Notes on a nanobody binder for a ProQ/FINO family protein

An arginine in a loop gives this site its character: it carries a full positive charge, yet its long side chain also offers a greasy stretch to pack against. It belongs to the target, a ProQ/FINO family protein from Photobacterium, whose sequence here may be one domain of it. The binder is a nanobody, a single antibody domain that reaches its target mainly through three loops, CDR1, CDR2 and CDR3.

Target sequence: MIELEQKSKPLTLNRNNAHKSTGIKPSRSKKLYKPTPVKKHKKLTKAELLARNEKQQRQDNIEKAQVWLCKTFPKVFNKTRLVPLEIGIHKKIAAVHKDQGGSDALGFGWQPLKRALRKWTSRPAYIRLLTEESLFRRSEVGGIAGEVTEEQAAIAKKAVNKLRAKRKKTNNKK
Starting nanobody: QVQLVESGGGLVQVGGSLRLSCVVSGSTISDYGIGWYRQAPGKRREMVADIDDDGDPYYAGSVKGRFTISRDNAKKTSYLQMNNVKPEDTGVYYCRLDSRYGYWGQGTQVTVSS

Here is the predicted structure of the unmutated complex.
């Protein structure tokens, strides 16, 4: 398993996953009051507005984490120059987050940061990068920290093939 | 069309020096890293050196202290200065542009004779 854990671990990344953390369990929030002749899009209920605000807050925190990653580790989180990340880099990133004062000082915690890392490593361009075995993996400061192994490249190649099949299916639709 | 062309390969004596060039056309290089790789017959390709867009170099342990990577953005060129070469340095040397898609040159042969 790649130490970066691009696929979420069940309980750590998926504890409650959007359902318990929202705290609002709209059974679809539709028709929480007397049914009326239904316009397709009703006004949002108070519960629906709160859920939307919580979702927006989570998205805002992920965006803060994305900006922080690029500013704090410019050698490895660079949108124009893609490099493979060190296995386990998330541990070093977490340590820097703590050393800078953590959630209180930075305005976002570990969960948005893990999601930002997952988003970075799930990009098609990053997955394509991993298909090239023997590329250097880079530490948080840009130094050499391993390489893309043949096994890791094979996994990435399978993932690229899935993406290509999905695009071809979409283009041939109709 | 982005293309990379390596040059400067050839025969070199053990302990000697050789300078490789990688010229990039179809793109600027100022925003990208450039890596040098090598492959000996029957072996997997391995990274030799890399220089990022800030000009900071990185080396494999086997060449550190003997090879020097550099770049000239105005000429769209990366150089690999190979000093004190060893038989293990024999192989085809490729450059790679570390852009979103990754582009490779076709390679230049380096042969270290004893």
């Amino acid at each position: 398993m790649i130490e970066l854990e691009q696929k979420s671990k069940p309980l750590t990344l998926n504890r409650n996953n959007a359902h318990k953390s929202t705290g609002i369990k709209p059974s679809r929030s539709k028709k929480l009051y007397k049914p009326t002749p239904v316009k397709k899009h009703k006004k949002l209920t108070k519960a629906e507005l709160l859920a939307r605000n919580e979702k927006q807050q989570r998205q805002d925190n992920i965006e803060k984490a994305q900006v922080w990653l690029c500013k704090t580790f410019p050698k490895v989180f660079n949108k124009t120059r893609l490099v493979p990340l060190e296995i386990g880099i998330h541990k070093k990133i977490a340590a820097v987050h703590k050393d800078q004062g953590g959630s209180d000082a930075l305005g976002f915690g570990w969960q948005p940061l893990k999601r930002a890392l997952r988003k970075w490593t799930s990009r098609p361009a990053y997955i394509r990068l991993l298909t090239e075995e023997s590329l250097f993996r880079r530490s948080e400061v840009g130094g050499i920290a391993g390489e893309v192994t043949e096994e890791q490249a094979a996994i990435a190649k399978k993932a690229v093939n899935k993406l290509r099949a999905k695009r071809k299916k979409t283009n041939n639709k109709k | 069309q982005v293309q990379l062309v390596e040059s400067g390969g050839g025969l070199v004596q053990v302990g000697g020096s050789l300078r490789l060039s990688c010229v990039v056309s179809g793109s600027t290089i100022s925003d990208y890293g450039i890596g040098w790789y090598r492959q000996a017959p029957g072996k997997r390709r391995e990274m030799v050196a890399d220089i990022d867009d800030d000009g900071d170099p990185y080396y494999a342990g086997s060449v550190k202290g003997r090879f020097t990577i550099s770049r000239d953005n105005a000429k769209k060129t990366s150089y690999l200065q190979m000093n004190n070469v060893k038989p293990e340095d024999t192989g085809v040397y490729y450059c790679r542009l570390d852009s979103r898609y990754g582009y490779w040159g076709q390679g230049t042969q380096v042969t270290v004779s004893s």

Both chains are numbered sequentially. The arginine is target Arg81. In the starting design, binder Asp50 (CDR2) forms salt bridges with target Arg81 and Arg138, and Asp98 (CDR3) also pairs with Arg81. Asp52, Asp54 and Asp56 (CDR2) form salt bridges with target Lys75, while Arg96 (CDR3) pairs with target Glu132. No binding measurement supports any label in these notes; structures and outcomes alike are computed.

The first candidate carries Tyr32→Pro/Asp98→Met. Tyr32, in CDR1, packs on target Thr80; Asp98 packs on and pairs with Arg81. Think of Tyr32→Pro/Asp98→Met as a predicted upgrade to binding, and it becomes the working design. Pro32 now packs on Arg81 and makes a backbone hydrogen bond to it, Met98 makes light contact with Thr80, Arg81, Leu82, Val83 and Arg138, and unchanged Asp53 gains a hydrogen bond to Asn78. Perhaps methionine suits the greasy part of Arg81 while Asp50 still serves its charge, but the two substitutions are not separated.

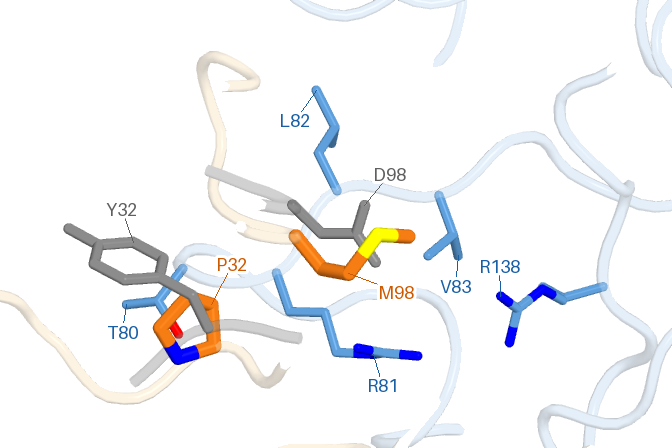
Close-up of Tyr32→Pro/Asp98→Met, with old side chains gray, new ones orange, and target Thr80, Arg81, Leu82, Val83 and Arg138 blue. Only one of the repeated predictions is pictured each time, with dashes for its possible hydrogen bonds; the text counts only contacts that most of the models share.

The next candidate changes CDR3 three times: Arg96→Lys/Arg100→Glu/Tyr101→Asp. Arg96 pairs with target Glu132, Arg100 lies lightly against Lys79, Thr80, Leu82 and Ala125, and Tyr101 brushes Arg128. In comparison to the working design, the binder carrying all three shows a predicted gain in affinity, and it is carried forward. Lys96 keeps the salt bridge, Glu100 packs on Lys79 and Ala125, and Asp101 has no steady contact. Gly33 gains a backbone-to-backbone hydrogen bond with Thr80, though the hydrogen bonds of Pro32 and Asp53 are lost. A likely contributor is charge: glutamate suits the neighborhood of Lys79 better than arginine does.

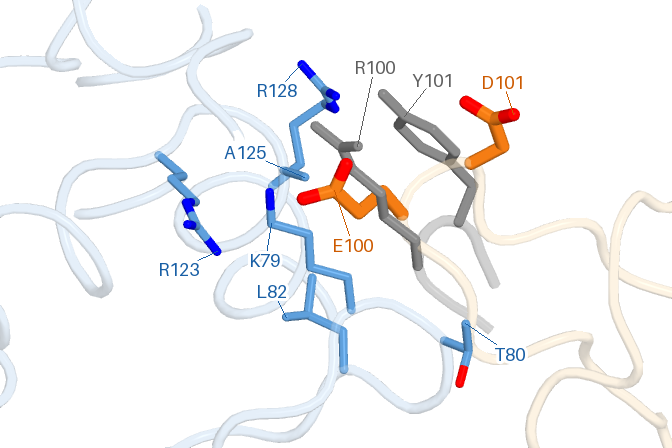
Close-up of Arg100→Glu and Tyr101→Asp, with target Lys79, Thr80, Leu82, Arg123, Ala125 and Arg128.

Now take Pro32→Asn/Met98→Asp. Pro32 touches Thr80 only lightly; Met98 packs on Arg81 and shares a backbone-to-backbone hydrogen bond with Leu82. Variant Pro32→Asn/Met98→Asp -> predicted affinity: a large loss. The working design stays. The model cannot place this variant reliably, so there are no new contacts to read, and the old ones do not explain the size of the drop.

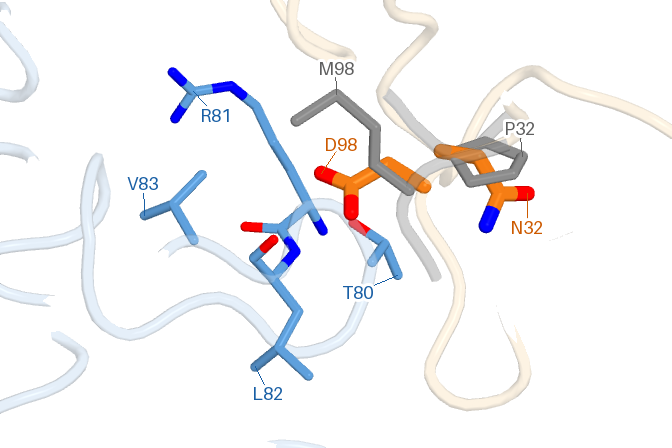
Close-up of Pro32→Asn/Met98→Asp laid onto the earlier design's pose, with target Thr80, Arg81, Leu82 and Val83.

The next candidate is Asp56→Thr/Met98→Asp. Asp56 forms a salt bridge with target Lys75, and Met98 has the contacts just described. Think of this pair as a severe predicted downgrade to binding; the working design is kept. Again no dependable placement emerges. Threonine has no charge to offer Lys75, which may contribute, but the pair does not isolate either change.

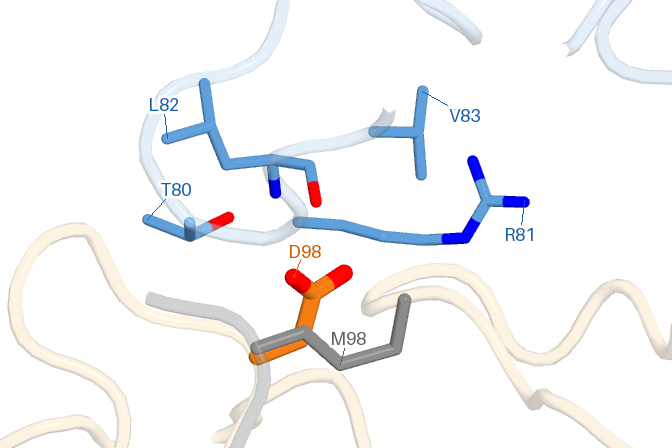
Close-up of Met98→Asp laid onto the earlier design's pose, with target Thr80, Arg81, Leu82 and Val83.

Tyr58→His/Tyr59→Pro/Ser99→Tyr spans two loops. Tyr58 in CDR2 packs on target Arg81, Gly142 and Gly143; its neighbor Tyr59 grazes Ile144; Ser99 in CDR3 lies lightly by Lys79 and Thr80. In comparison to the working design, this candidate shows a large predicted loss of affinity and is set aside. Its position on the target is left unresolved. Losing Tyr58's broad aromatic surface may matter, though three changes are tangled together.

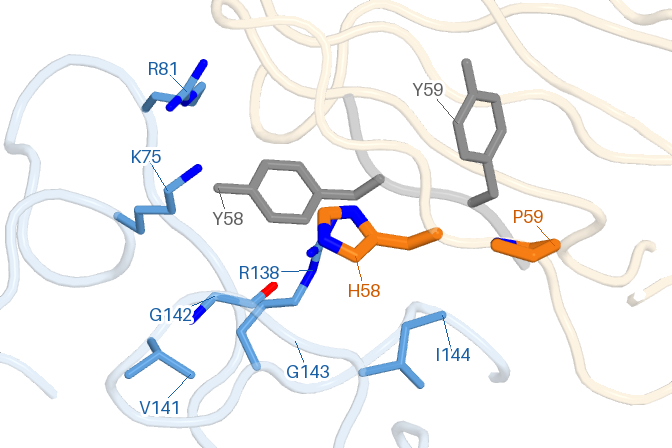
Close-up of Tyr58→His and Tyr59→Pro, with target Lys75, Arg81, Arg138, Val141, Gly142, Gly143 and Ile144.

Asp53→Glu/Asp56→Ser stays within CDR2. Asp53 sits lightly against target Asn78, and Asp56 pairs with Lys75. Variant Asp53→Glu/Asp56→Ser -> predicted affinity: a large loss, so the working design stands. No interface can be read with confidence. Serine, being uncharged, cannot replace the salt bridge to Lys75, which is one plausible part of the cost.

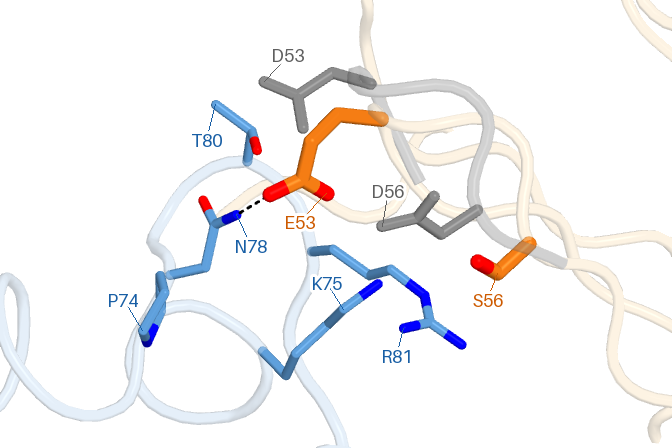
Close-up of Asp53→Glu/Asp56→Ser, with target Pro74, Lys75, Asn78, Thr80 and Arg81.

Gly33→Pro/Ser99→Thr touches CDR1 and CDR3. Gly33 shares the backbone-to-backbone hydrogen bond with target Thr80, and Ser99 has light contact with Lys79 and Thr80. Think of this candidate as a predicted downgrade to binding, and a large one; it is not carried forward. Pro33 packs on Arg81 and Thr99 grazes Thr80, while Asp53 regains its hydrogen bond to Asn78. But the Gly33 pairing disappears, as do Tyr58's packing on Arg81, Met98's backbone bond with Leu82 and Glu100's packing on Lys79. Proline's rigid ring probably disturbs the CDR1 backbone.

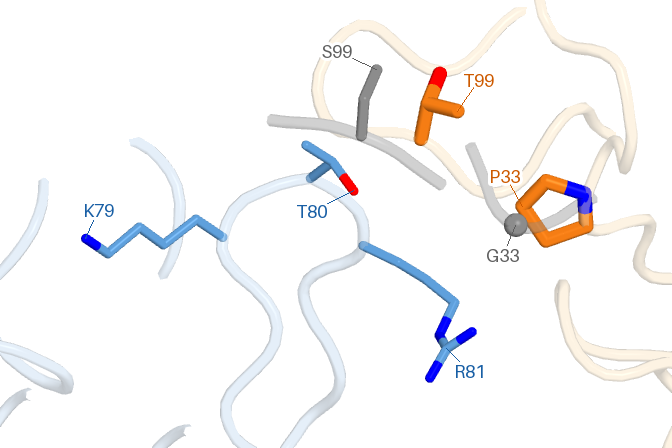
Close-up of Gly33→Pro/Ser99→Thr, with target Lys79, Thr80 and Arg81.

Asp50→Ser/Asp53→Arg/Tyr58→Pro rewrites three CDR2 positions. Asp50 holds the salt bridges to target Arg81 and Arg138, Asp53 lies near Asn78, and Tyr58 packs on Arg81, Gly142 and Gly143. In comparison to the working design, this binder shows a large predicted loss of affinity, and the working design remains. The model offers no pose worth trusting. Serine cannot answer two arginines with charge, a likely part of the problem.

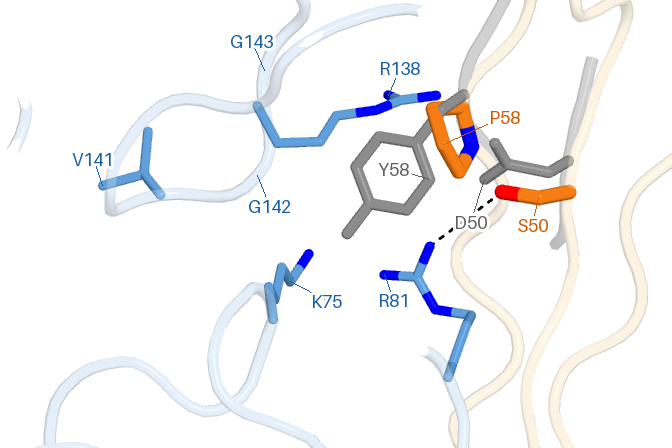
Close-up of Asp50→Ser and Tyr58→Pro, with target Lys75, Arg81, Arg138, Val141, Gly142 and Gly143.

Asp50→Pro/Asp56→Phe changes two of the CDR2 acids, one pairing with target Arg81 and Arg138, the other with Lys75. Variant Asp50→Pro/Asp56→Phe -> predicted affinity: a large loss; the working design is unchanged. The complex is not confidently resolved. Neither new side chain is charged, so neither salt bridge can be remade, which probably hurts.

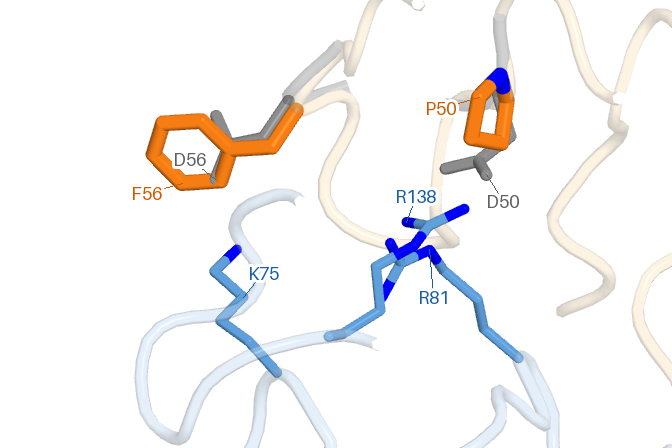
Close-up of Asp50→Pro/Asp56→Phe laid onto the earlier design's pose, with target Lys75, Arg81 and Arg138.

Next comes Pro32→Tyr/Lys96→Arg/Glu100→Tyr. Pro32 touches Thr80 lightly, Lys96 pairs with target Glu132, and Glu100 packs on Lys79 and Ala125. Think of this trio as a large predicted downgrade to binding; it is dropped. The new contacts cannot be read reliably. Arg96 keeps its positive charge, so the loss of negative charge at position 100, beside Lys79, is a more natural suspect, though not an isolated one.

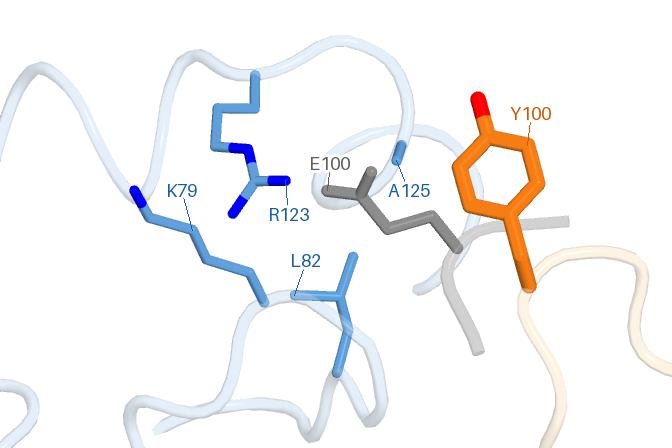
Close-up of Glu100→Tyr, with target Lys79, Leu82, Arg123 and Ala125.

Ser30→Gly/Asp50→Pro/Lys96→Ile follows. Ser30 in CDR1 has no steady contact, Asp50 pairs with target Arg81 and Arg138, and Lys96 pairs with Glu132. In comparison to the working design, the candidate shows a large predicted loss of affinity and goes no further. Its placement is uncertain. Proline and isoleucine are uncharged, so salt bridges at both positions are probably forfeited.

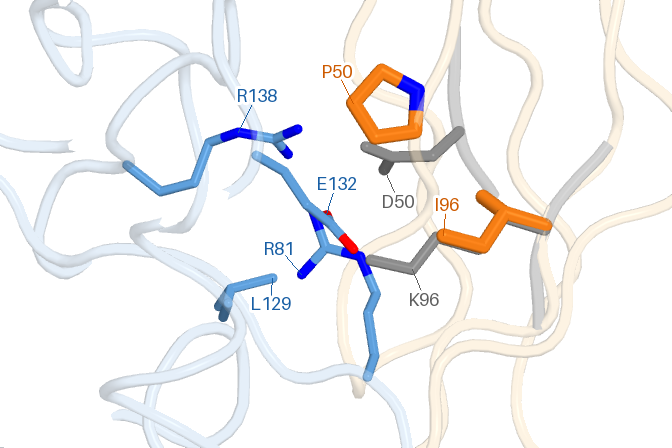
Close-up of Asp50→Pro and Lys96→Ile laid onto the earlier design's pose, with target Arg81, Leu129, Glu132 and Arg138.

Asp53→Asn/Pro57→Ala/Ser99→Ile is the next candidate. Asp53 lies lightly by target Asn78, Pro57 in CDR2 has no steady contact, and Ser99 only skims Lys79 and Thr80. Variant Asp53→Asn/Pro57→Ala/Ser99→Ile -> predicted affinity: a gain, and it becomes the working design. Asn53 hydrogen-bonds to Asn78 and Thr80, Ile99 packs on Thr80, and Ala57 still touches nothing steadily. Elsewhere, Arg44 packs on Glu150 and Asp101 now pairs with Arg128. Isoleucine's larger greasy surface plausibly helps at position 99, but the three changes share the credit.

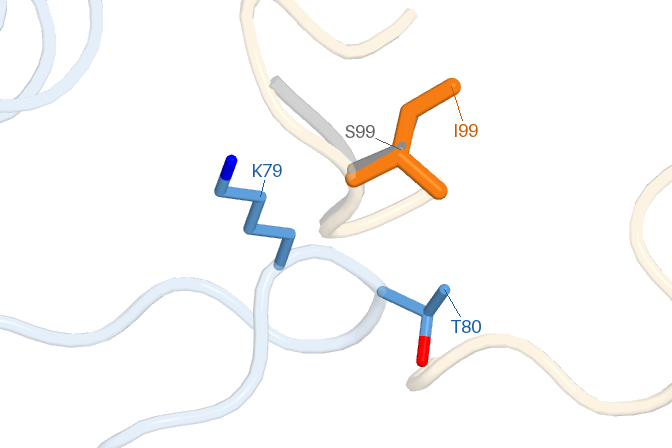
Close-up of Ser99→Ile, with target Lys79 and Thr80.

Met98→Phe/Glu100→Tyr/Asp101→Tyr returns to CDR3. Met98 packs on target Arg81 and bonds backbone-to-backbone with Leu82; Glu100 does the same with Lys79, packs on Lys79 and Ala125, and pairs with Arg123; Asp101 pairs with Arg128. Think of this candidate as a large predicted downgrade to binding; the working design holds. The binder shifts on the target. Phe98 still packs on Arg81, and Tyr101 hydrogen-bonds to Arg128 and packs on Arg128, Leu129 and Glu132, but Tyr100 finds no steady partner and Asp50 loses its bridge to Arg81. Removing two acids that face arginines likely outweighs the added aromatic contact.

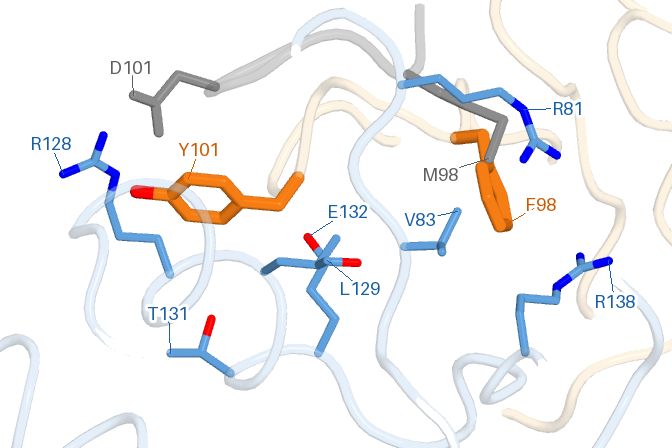
Close-up of Met98→Phe and Asp101→Tyr, with target Arg81, Val83, Arg128, Leu129, Thr131, Glu132 and Arg138.

Gly33→Ser/Asp50→Lys/Tyr59→Gly combines CDR1 and CDR2. Gly33 shares its backbone bond with target Thr80, Asp50 pairs with Arg81 and Arg138, and Tyr59 grazes Ile144. In comparison to the working design, this binder shows a large predicted loss of affinity and is not adopted. No firm pose results. Lysine at position 50 would put positive charge near two arginines, so repulsion is a likely factor.

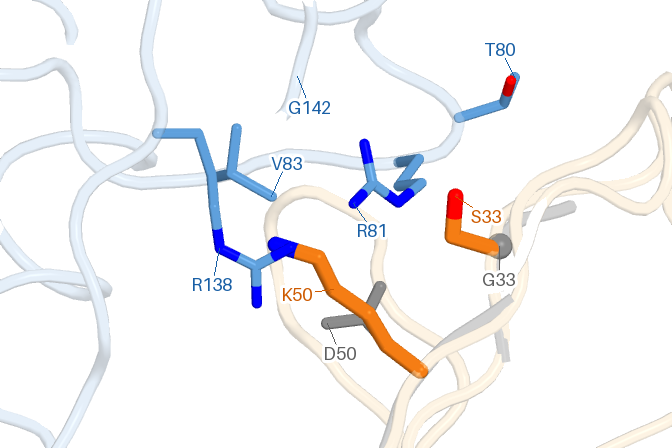
Close-up of Gly33→Ser and Asp50→Lys laid onto the earlier design's pose, with target Thr80, Arg81, Val83, Arg138 and Gly142.

Gly33→Tyr/Lys96→Arg/Asp101→Gly is the last candidate. Gly33 has the same bond with Thr80, Lys96 pairs with target Glu132, and Asp101 pairs with Arg128. Variant Gly33→Tyr/Lys96→Arg/Asp101→Gly -> predicted affinity: a large loss, and the working design is retained. The modelled interface is too uncertain to interpret. Glycine has no side chain with which to replace Asp101's salt bridge, a possible part of the loss.

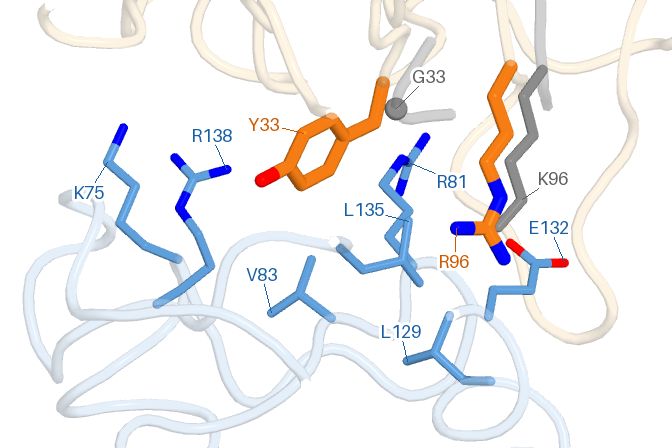
Close-up of Gly33→Tyr and Lys96→Arg, with target Lys75, Arg81, Val83, Leu129, Glu132, Leu135 and Arg138.

The best design overall is therefore the one carrying Asn53, Ala57 and Ile99 on top of the two earlier sets of gains. It is predicted to bind far better than the start.

Final design: QVQLVESGGGLVQVGGSLRLSCVVSGSTISDPGIGWYRQAPGKRREMVADIDNDGDAYYAGSVKGRFTISRDNAKKTSYLQMNNVKPEDTGVYYCKLMIEDGYWGQGTQVTVSS

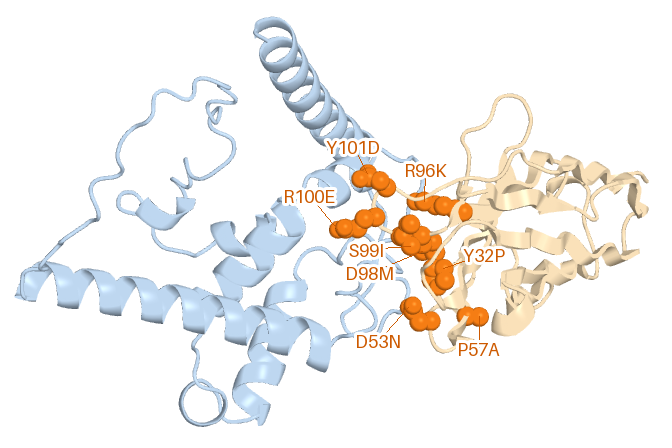
The whole final complex, target pale blue and binder pale orange, with side chains that differ from the start shown as orange spheres.

What does this target want from a binder? Above all, the predictions favor acids facing its basic patch. Asp50 answers Arg81 and Arg138, and every candidate that replaces it, whether with serine, proline or lysine, falls far behind. Asp56, beside Asp52 and Asp54 at Lys75, looks similarly valuable: threonine, serine and phenylalanine all accompany large losses. In CDR3, Glu100 and Asp101 suit Arg123 and Arg128, and tyrosine at 100 or tyrosine or glycine at 101 appears only in losing sets. Position 96 faces the acid Glu132 and favors lysine; isoleucine gives up the charge, while arginine keeps it and still appears only in losing sets once lysine is in place.

Around these charges, the predictions favor Met98 against Arg81, a compact greasy Ile99 on Thr80, a polar Asn53 near Asn78 and Thr80, and an aromatic Tyr58 over Arg81 and the glycines Gly142 and Gly143. Gly33 is best left alone, since proline, serine and tyrosine there all come with large losses. Avoid uncharged or positive side chains where an acid meets a lysine or arginine. Because every candidate changes at least two residues, these are well-supported suspicions about single positions, not proofs.